Client: The target is ribosome hibernation promoting factor from Gammaproteobacteria, possibly just one domain of it: MYTINITGHHVDITPAIKDHINEKMSKIAKLSDQITSVNVTLVQDSKEQKAEARIHLPGKELFATASSEDRLFHAIDGMIEKLARQVDKHKTKQASGNHKAEVAS

The starting design is a 68-residue minibinder: SDEEEAKKVLEMIEEAAKNKDKEALERLLQLAVALAKKLKGPIKDIYWRYADLAYKALMKVNKEEANQ

The predicted pose of the binder on its target:
């Protein structure tokens, strides 16, 4: 089980936005049972809409960001895609941790 | 057809925005997001654009109410 906090700066966190982020994060959480908390920040300024997220795992923090000039949901989904990729990478490394023979590339 | 349904949703968003109907805009925002998630192909991106449109309209109405 994990906690999720969603904050807006000049962005109202409507039920639709909250439900969308919660649903997407629940799918990401299925990739790793180590997630303890998620902090999402949505920001609108004069030139862009930006979505940021931090995922906390034991001993690690994953961070993703994306922006769009005029499409908030596009920024949100872009951030979510990056975040999911990072979680999947972390899961893969964790599953094969001590068995990995690869020297850092 | 999916295209005819999408056109109806857009018209509903535009009408709700014209009427400053927050409740309708919130429902249409949720509808557009749900359809964007459910449907496949090019229509998917159309509903994401509608979600952004409904959201912007809702924020505009909220701003106008705060200033009144």

Where do they meet?

Consultant: The binder's second and third helices lie against the target's helical residues Pro15, Ala16, Ile17, His20, Glu23, Leu72 and Phe73, and nearby loop residues including Asp12, Thr14, Asp70 and Arg71. Every structure and binding effect we discuss is computed, not measured. Each step is compared with the incumbent, the best design so far.

Client: Binder Leu29, in helix 2, rests against target Ala16 and Phe73. Is Leu29Tyr predicted to gain affinity?

Consultant: No, predicted affinity falls sharply. The variant has no reliable docked position, so its contacts are unknown. A phenol ring may be too bulky for the space leucine fills.

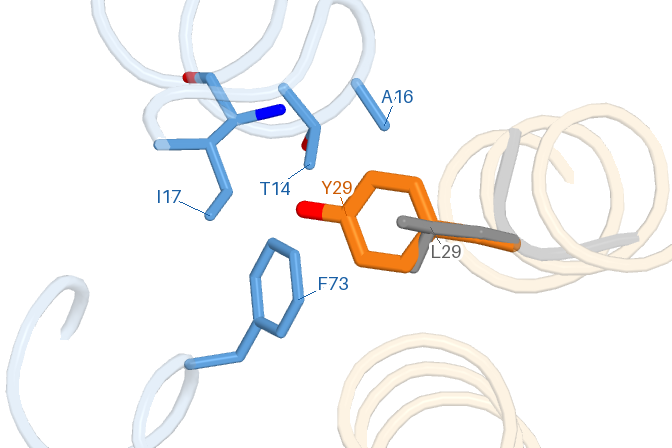
Leu29Tyr overlaid on the incumbent's pose near target Ala16 and Phe73, with the old side chain gray, the new one orange and target residues blue. Each close-up shows one of several predicted models, with close polar atoms joined by dashes; only those that persist from model to model count as bonds in the text.

Client: Binder Tyr55, in helix 3, hydrogen-bonds to the target's Asp12 backbone and packs against Thr14, Ile17 and Leu72. What is the predicted effect of Tyr55Trp?

Consultant: None, or nearly so. Tryptophan keeps the backbone bond and the Ile17 and Leu72 contacts, trading Thr14 for Val11, apparently an even exchange. Tyrosine stays.

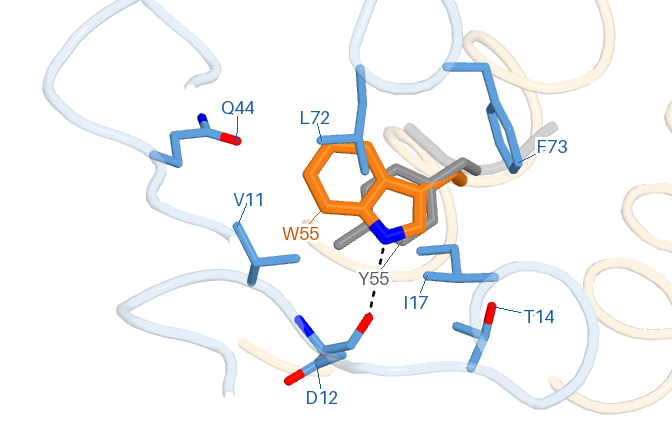
Tyr55Trp beside target Val11, Asp12, Thr14, Ile17 and Leu72.

Client: Binder Asp45, in helix 3, forms a salt bridge with target Arg71. Summarise the expected consequence of Asp45Tyr.

Consultant: Greatly reduced binding is predicted, with no dependable pose. Tyrosine cannot supply the negative charge that pairs with arginine, which is probably part of the cost.

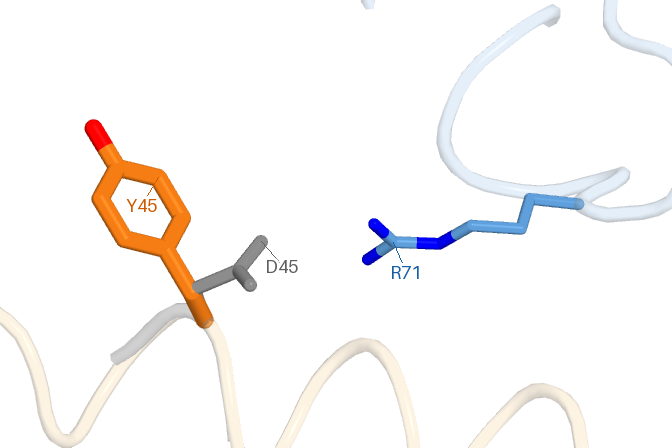
Asp45Tyr overlaid on the incumbent's pose beside target Arg71.

Client: Does Asp45Lys, replacing that same partner of Arg71, raise computed affinity?

Consultant: No, it lowers it. Lysine finds no lasting contact with the target. Elsewhere, binder Leu29 picks up target Thr14, while binder Glu26 loses Pro15. A positive charge facing arginine plausibly turns attraction into repulsion.

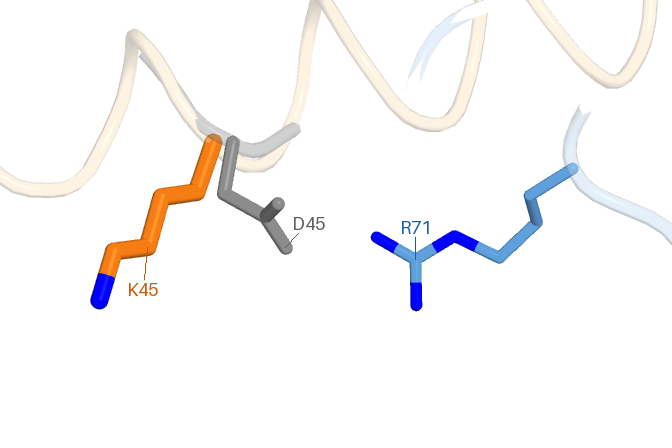
Asp45Lys beside target Arg71.

Client: Binder Leu58, in helix 3, only grazes target Thr14. A verdict on the predicted effect of Leu58Ile?

Consultant: Improvement. Isoleucine also just brushes Thr14, so the contacts don't explain the gain. The change is carried forward in the new incumbent.

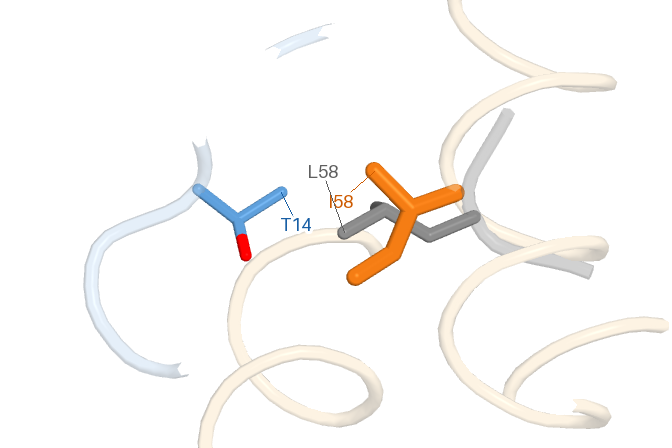
Leu58Ile beside target Thr14.

Client: Back to binder Leu29, against target Ala16 and Phe73. How would you summarise Leu29Arg?

Consultant: Much weaker predicted binding, and no trustworthy placement on the target. Arginine is long and charged, likely a poor match for a methyl group and an aromatic ring.

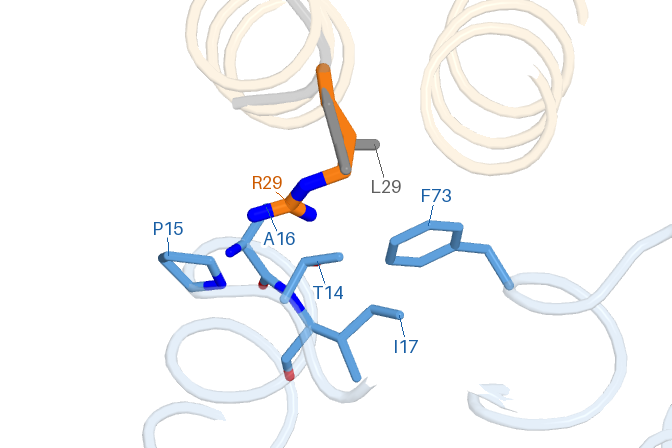
Leu29Arg overlaid on the incumbent's pose near target Thr14, Ala16 and Phe73.

Client: Binder Asp45 still pairs with target Arg71. Is Asp45Asn a predicted gain in affinity?

Consultant: No, predicted affinity drops. Asparagine hydrogen-bonds to Arg71, but the salt bridge is gone. Since the two side chains are nearly the same shape, the charge itself seems to matter.

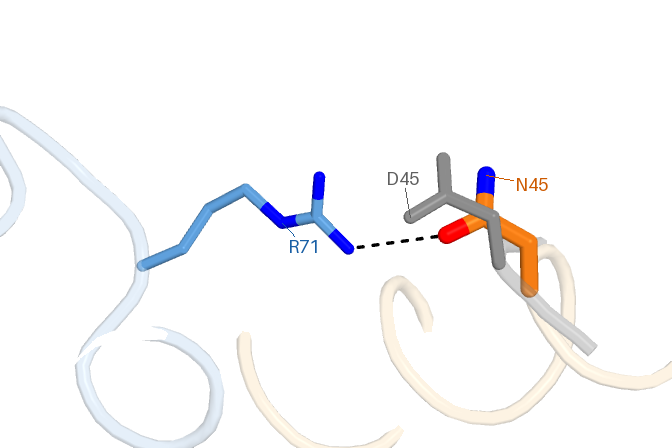
Asp45Asn beside target Arg71.

Client: In the incumbent, binder Lys56, in helix 3, lies against target Asp70, making a salt bridge and a hydrogen bond to its backbone. Your prediction for Lys56Ser?

Consultant: Decline, and a steep one. The complex cannot be modelled with confidence. Serine presumably lacks both the reach and the positive charge to hold Asp70.

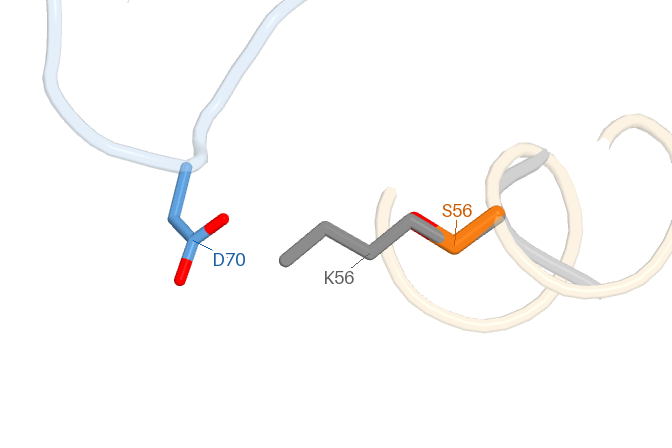
Lys56Ser overlaid on the incumbent's pose beside target Asp70.

Client: Summarise Leu29Phe, again at the binder leucine touching target Ala16 and Phe73.

Consultant: Predicted binding is greatly reduced, without a credible pose. Phenylalanine is nonpolar like leucine, so hydrophobicity alone seems insufficient. Together with tyrosine and arginine, it suggests a space that cannot take anything larger.

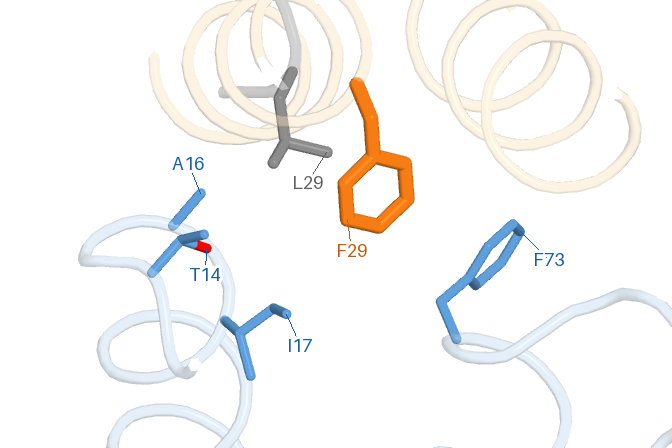
Leu29Phe near target Thr14, Ala16, Ile17 and Phe73.

Client: Would Lys56Tyr, replacing the binder lysine that holds target Asp70, improve modelled affinity?

Consultant: No, it falls a long way. Tyrosine hydrogen-bonds to target Gln49 and gives up Asp70. As with serine, the likely cost is losing lysine's grip on that residue, and the new bond doesn't compensate.

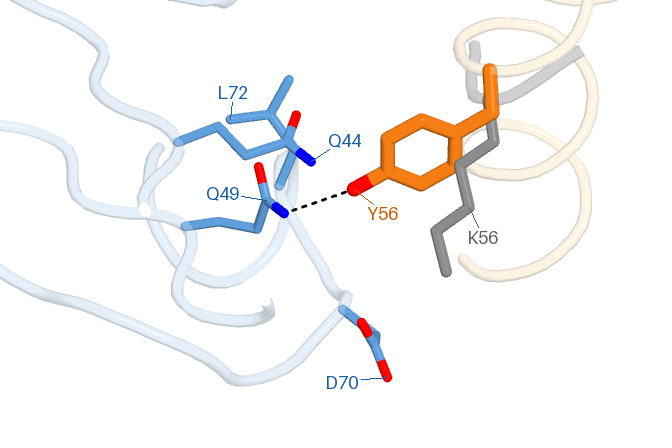
Lys56Tyr among target Gln44, Gln49, Asp70 and Leu72.

Client: Binder Val33, in helix 2, sits against target Phe73. What verdict describes the prediction for Val33Tyr?

Consultant: Decline, by a wide margin. No convincing pose emerges. Valine is compact, and a large ring here may crowd the target helix facing it.

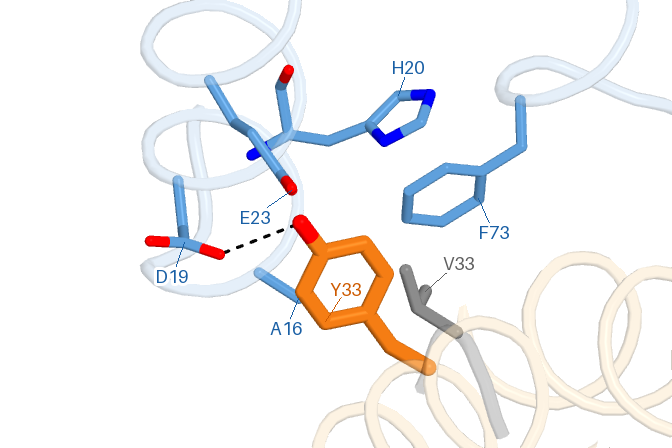
Val33Tyr near target Ala16, His20, Glu23 and Phe73.

Client: Binder Gln30, also in helix 2, touches target Ala16. Sum up Gln30Leu.

Consultant: Strongly reduced binding, as computed. Leucine still touches Ala16, but binder Glu26 loses its hydrogen bond to the Ala16 backbone. That may contribute, though the contacts hardly account for so large a drop.

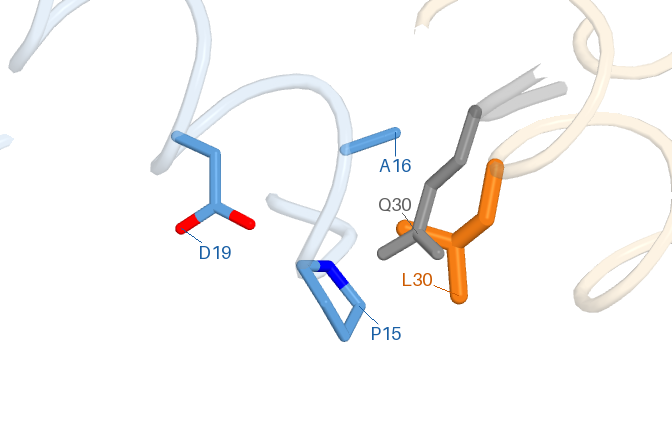
Gln30Leu beside target Pro15, Ala16 and Asp19.

Client: Binder Tyr55 still bonds to the target's Asp12 backbone and packs against Thr14, Ile17 and Leu72. Is Tyr55Asn expected to increase affinity?

Consultant: No, a large loss is predicted, and the binder's placement becomes uncertain. Asparagine may be too short to reach the backbone and the nonpolar surface that tyrosine and tryptophan both contact.

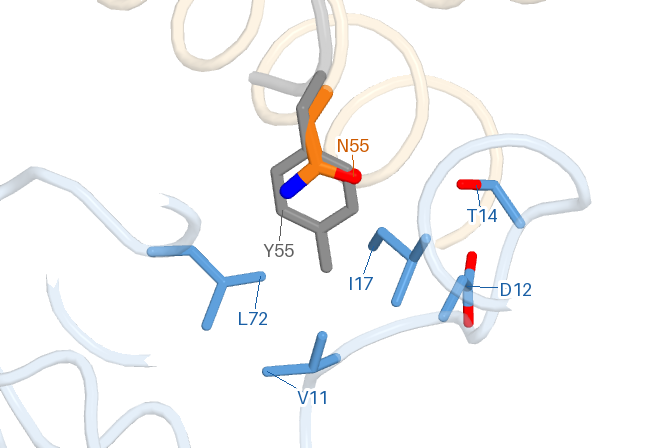
Tyr55Asn near target Asp12, Thr14, Ile17 and Leu72.

Client: And Val33Phe, at the binder valine against target Phe73?

Consultant: Decline, again a large one in the prediction. The ring reaches Ala16 and His20 as well as Phe73, and binder Tyr55 gains contact with Phe73. But binder Lys37 stops packing against His20, and binder Asp52 loses its salt bridge to Arg71. Extra bulk seems to disturb the surrounding fit, consistent with the tyrosine result.

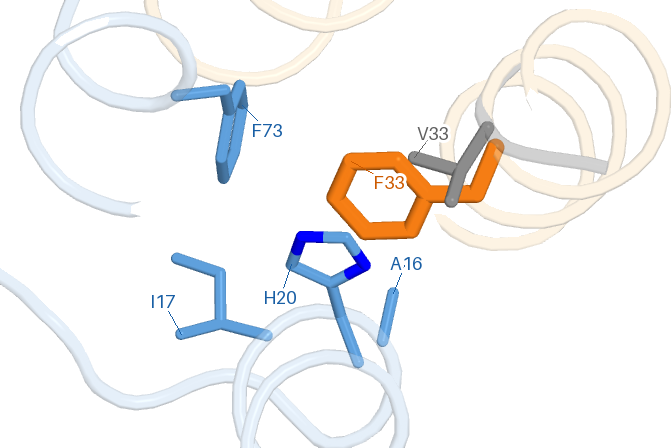
Val33Phe among target Ala16, Ile17, His20 and Phe73.

Client: Binder Met59, in helix 3, lies against target Asp12. What is your summary for Met59Gln?

Consultant: Enhanced binding is predicted, and this becomes the incumbent, keeping Ile58. Glutamine hydrogen-bonds to the target's His10 backbone and to Gln44. Binder Tyr55 now packs against Asp12, although binder Asp52 loses its Arg71 salt bridge. An amide probably suits this polar patch better than methionine does, offering hydrogen bonds at a similar length.

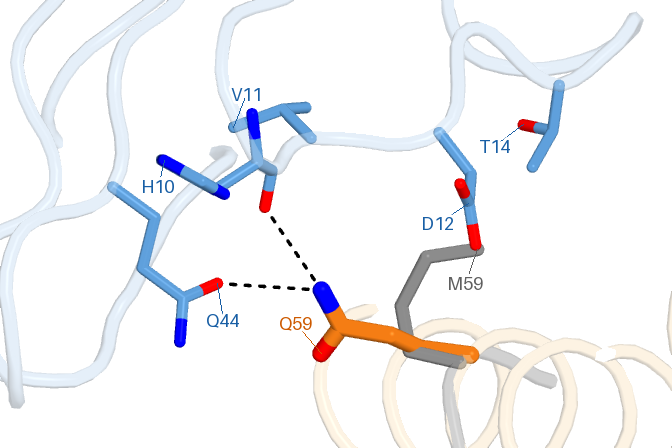
Met59Gln among target His10, Val11, Asp12 and Gln44.

Client: Binder Asp45 retains its salt bridge to target Arg71. Does Asp45Gln bring a predicted affinity gain?

Consultant: No, predicted affinity drops heavily. Glutamine scarcely meets Arg71, and binder Arg49 is no longer close to it either. Easing that like-charge encounter evidently doesn't make up for the lost bridge. Every replacement tried for Asp45 removes its negative charge, the likely common problem.

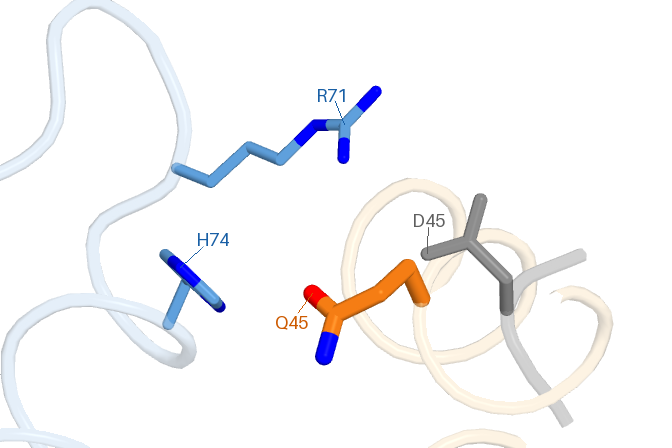
Asp45Gln near target Arg71 and His74.

Client: Binder Tyr55 now packs against target Asp12, Thr14, Ile17 and Leu72, and bonds to the Asp12 backbone. A verdict on Tyr55Gln?

Consultant: Improvement, as predicted against the incumbent, so the change is kept. Glutamine preserves the backbone bond and the packing on Thr14 and Ile17, and adds a hydrogen bond to Thr14, while giving up packing on Asp12 and Leu72. Binder Leu29 gains Thr14, binder Asp52 recovers its Arg71 salt bridge, and binder Gln59 shifts its backbone bond from His10 to Asp12.

A ring appears unnecessary here. Glutamine is a carbon longer than asparagine, which may give it enough reach, though asparagine was tried before Gln59 was present.

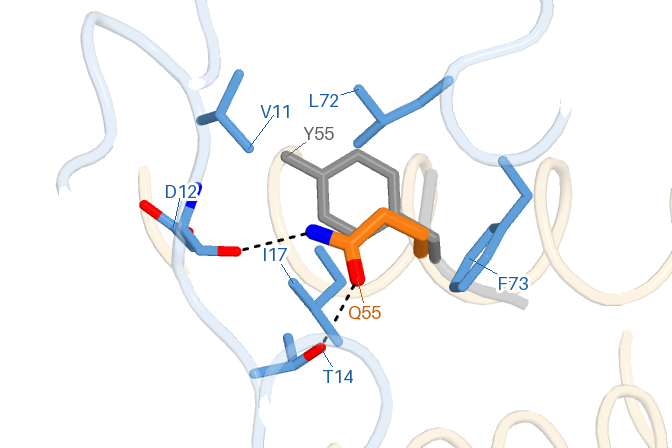
Tyr55Gln among target Asp12, Thr14, Ile17 and Leu72.

Client: Which design comes out best overall?

Consultant: The one carrying Leu58Ile, Met59Gln and Tyr55Gln, all in helix 3. It is predicted to bind far better than the start, with a confidently modelled interface.

Its sequence is: SDEEEAKKVLEMIEEAAKNKDKEALERLLQLAVALAKKLKGPIKDIYWRYADLAQKAIQKVNKEEANQ

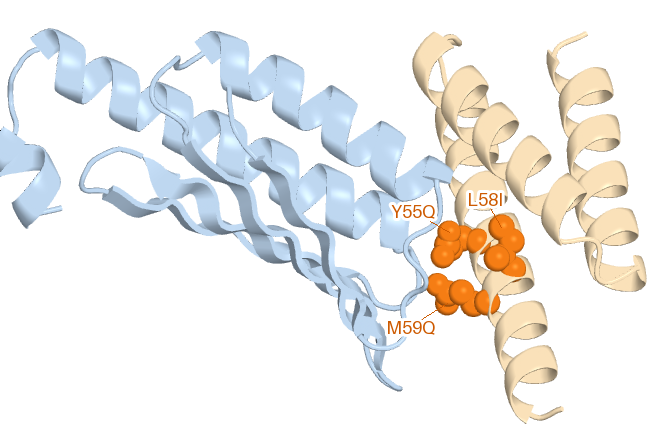
The whole final complex, with the target pale blue, the binder pale orange and the side chains that differ from the start as orange spheres.

Client: So what does this target want from a binder?

Consultant: The predictions favor compact nonpolar side chains around target Ala16 and Phe73, namely binder Leu29 and Val33. Binder Trp48 and Ala51 also pack against Phe73, though neither was varied.

Around that core, they favor complementary charges, with binder Asp45 facing target Arg71 and binder Lys56 by target Asp70, although the final model shows only the lysine's backbone bond. Binder Asp52 also pairs with Arg71, and binder Lys37 with Glu23, both untested by substitution.

Along the target's Asp12 and Thr14 loop, they favor side chains with reach and hydrogen-bonding ability, best supplied here by binder Gln55 and Gln59. Isoleucine is preferred to leucine at binder position 58, for reasons that remain unclear.

On the binder, the predictions argue against aromatic rings at 29 or 33, arginine at 29, leucine in place of Gln30, a side chain as short as asparagine at 55, and giving up the charge at 45 or 56.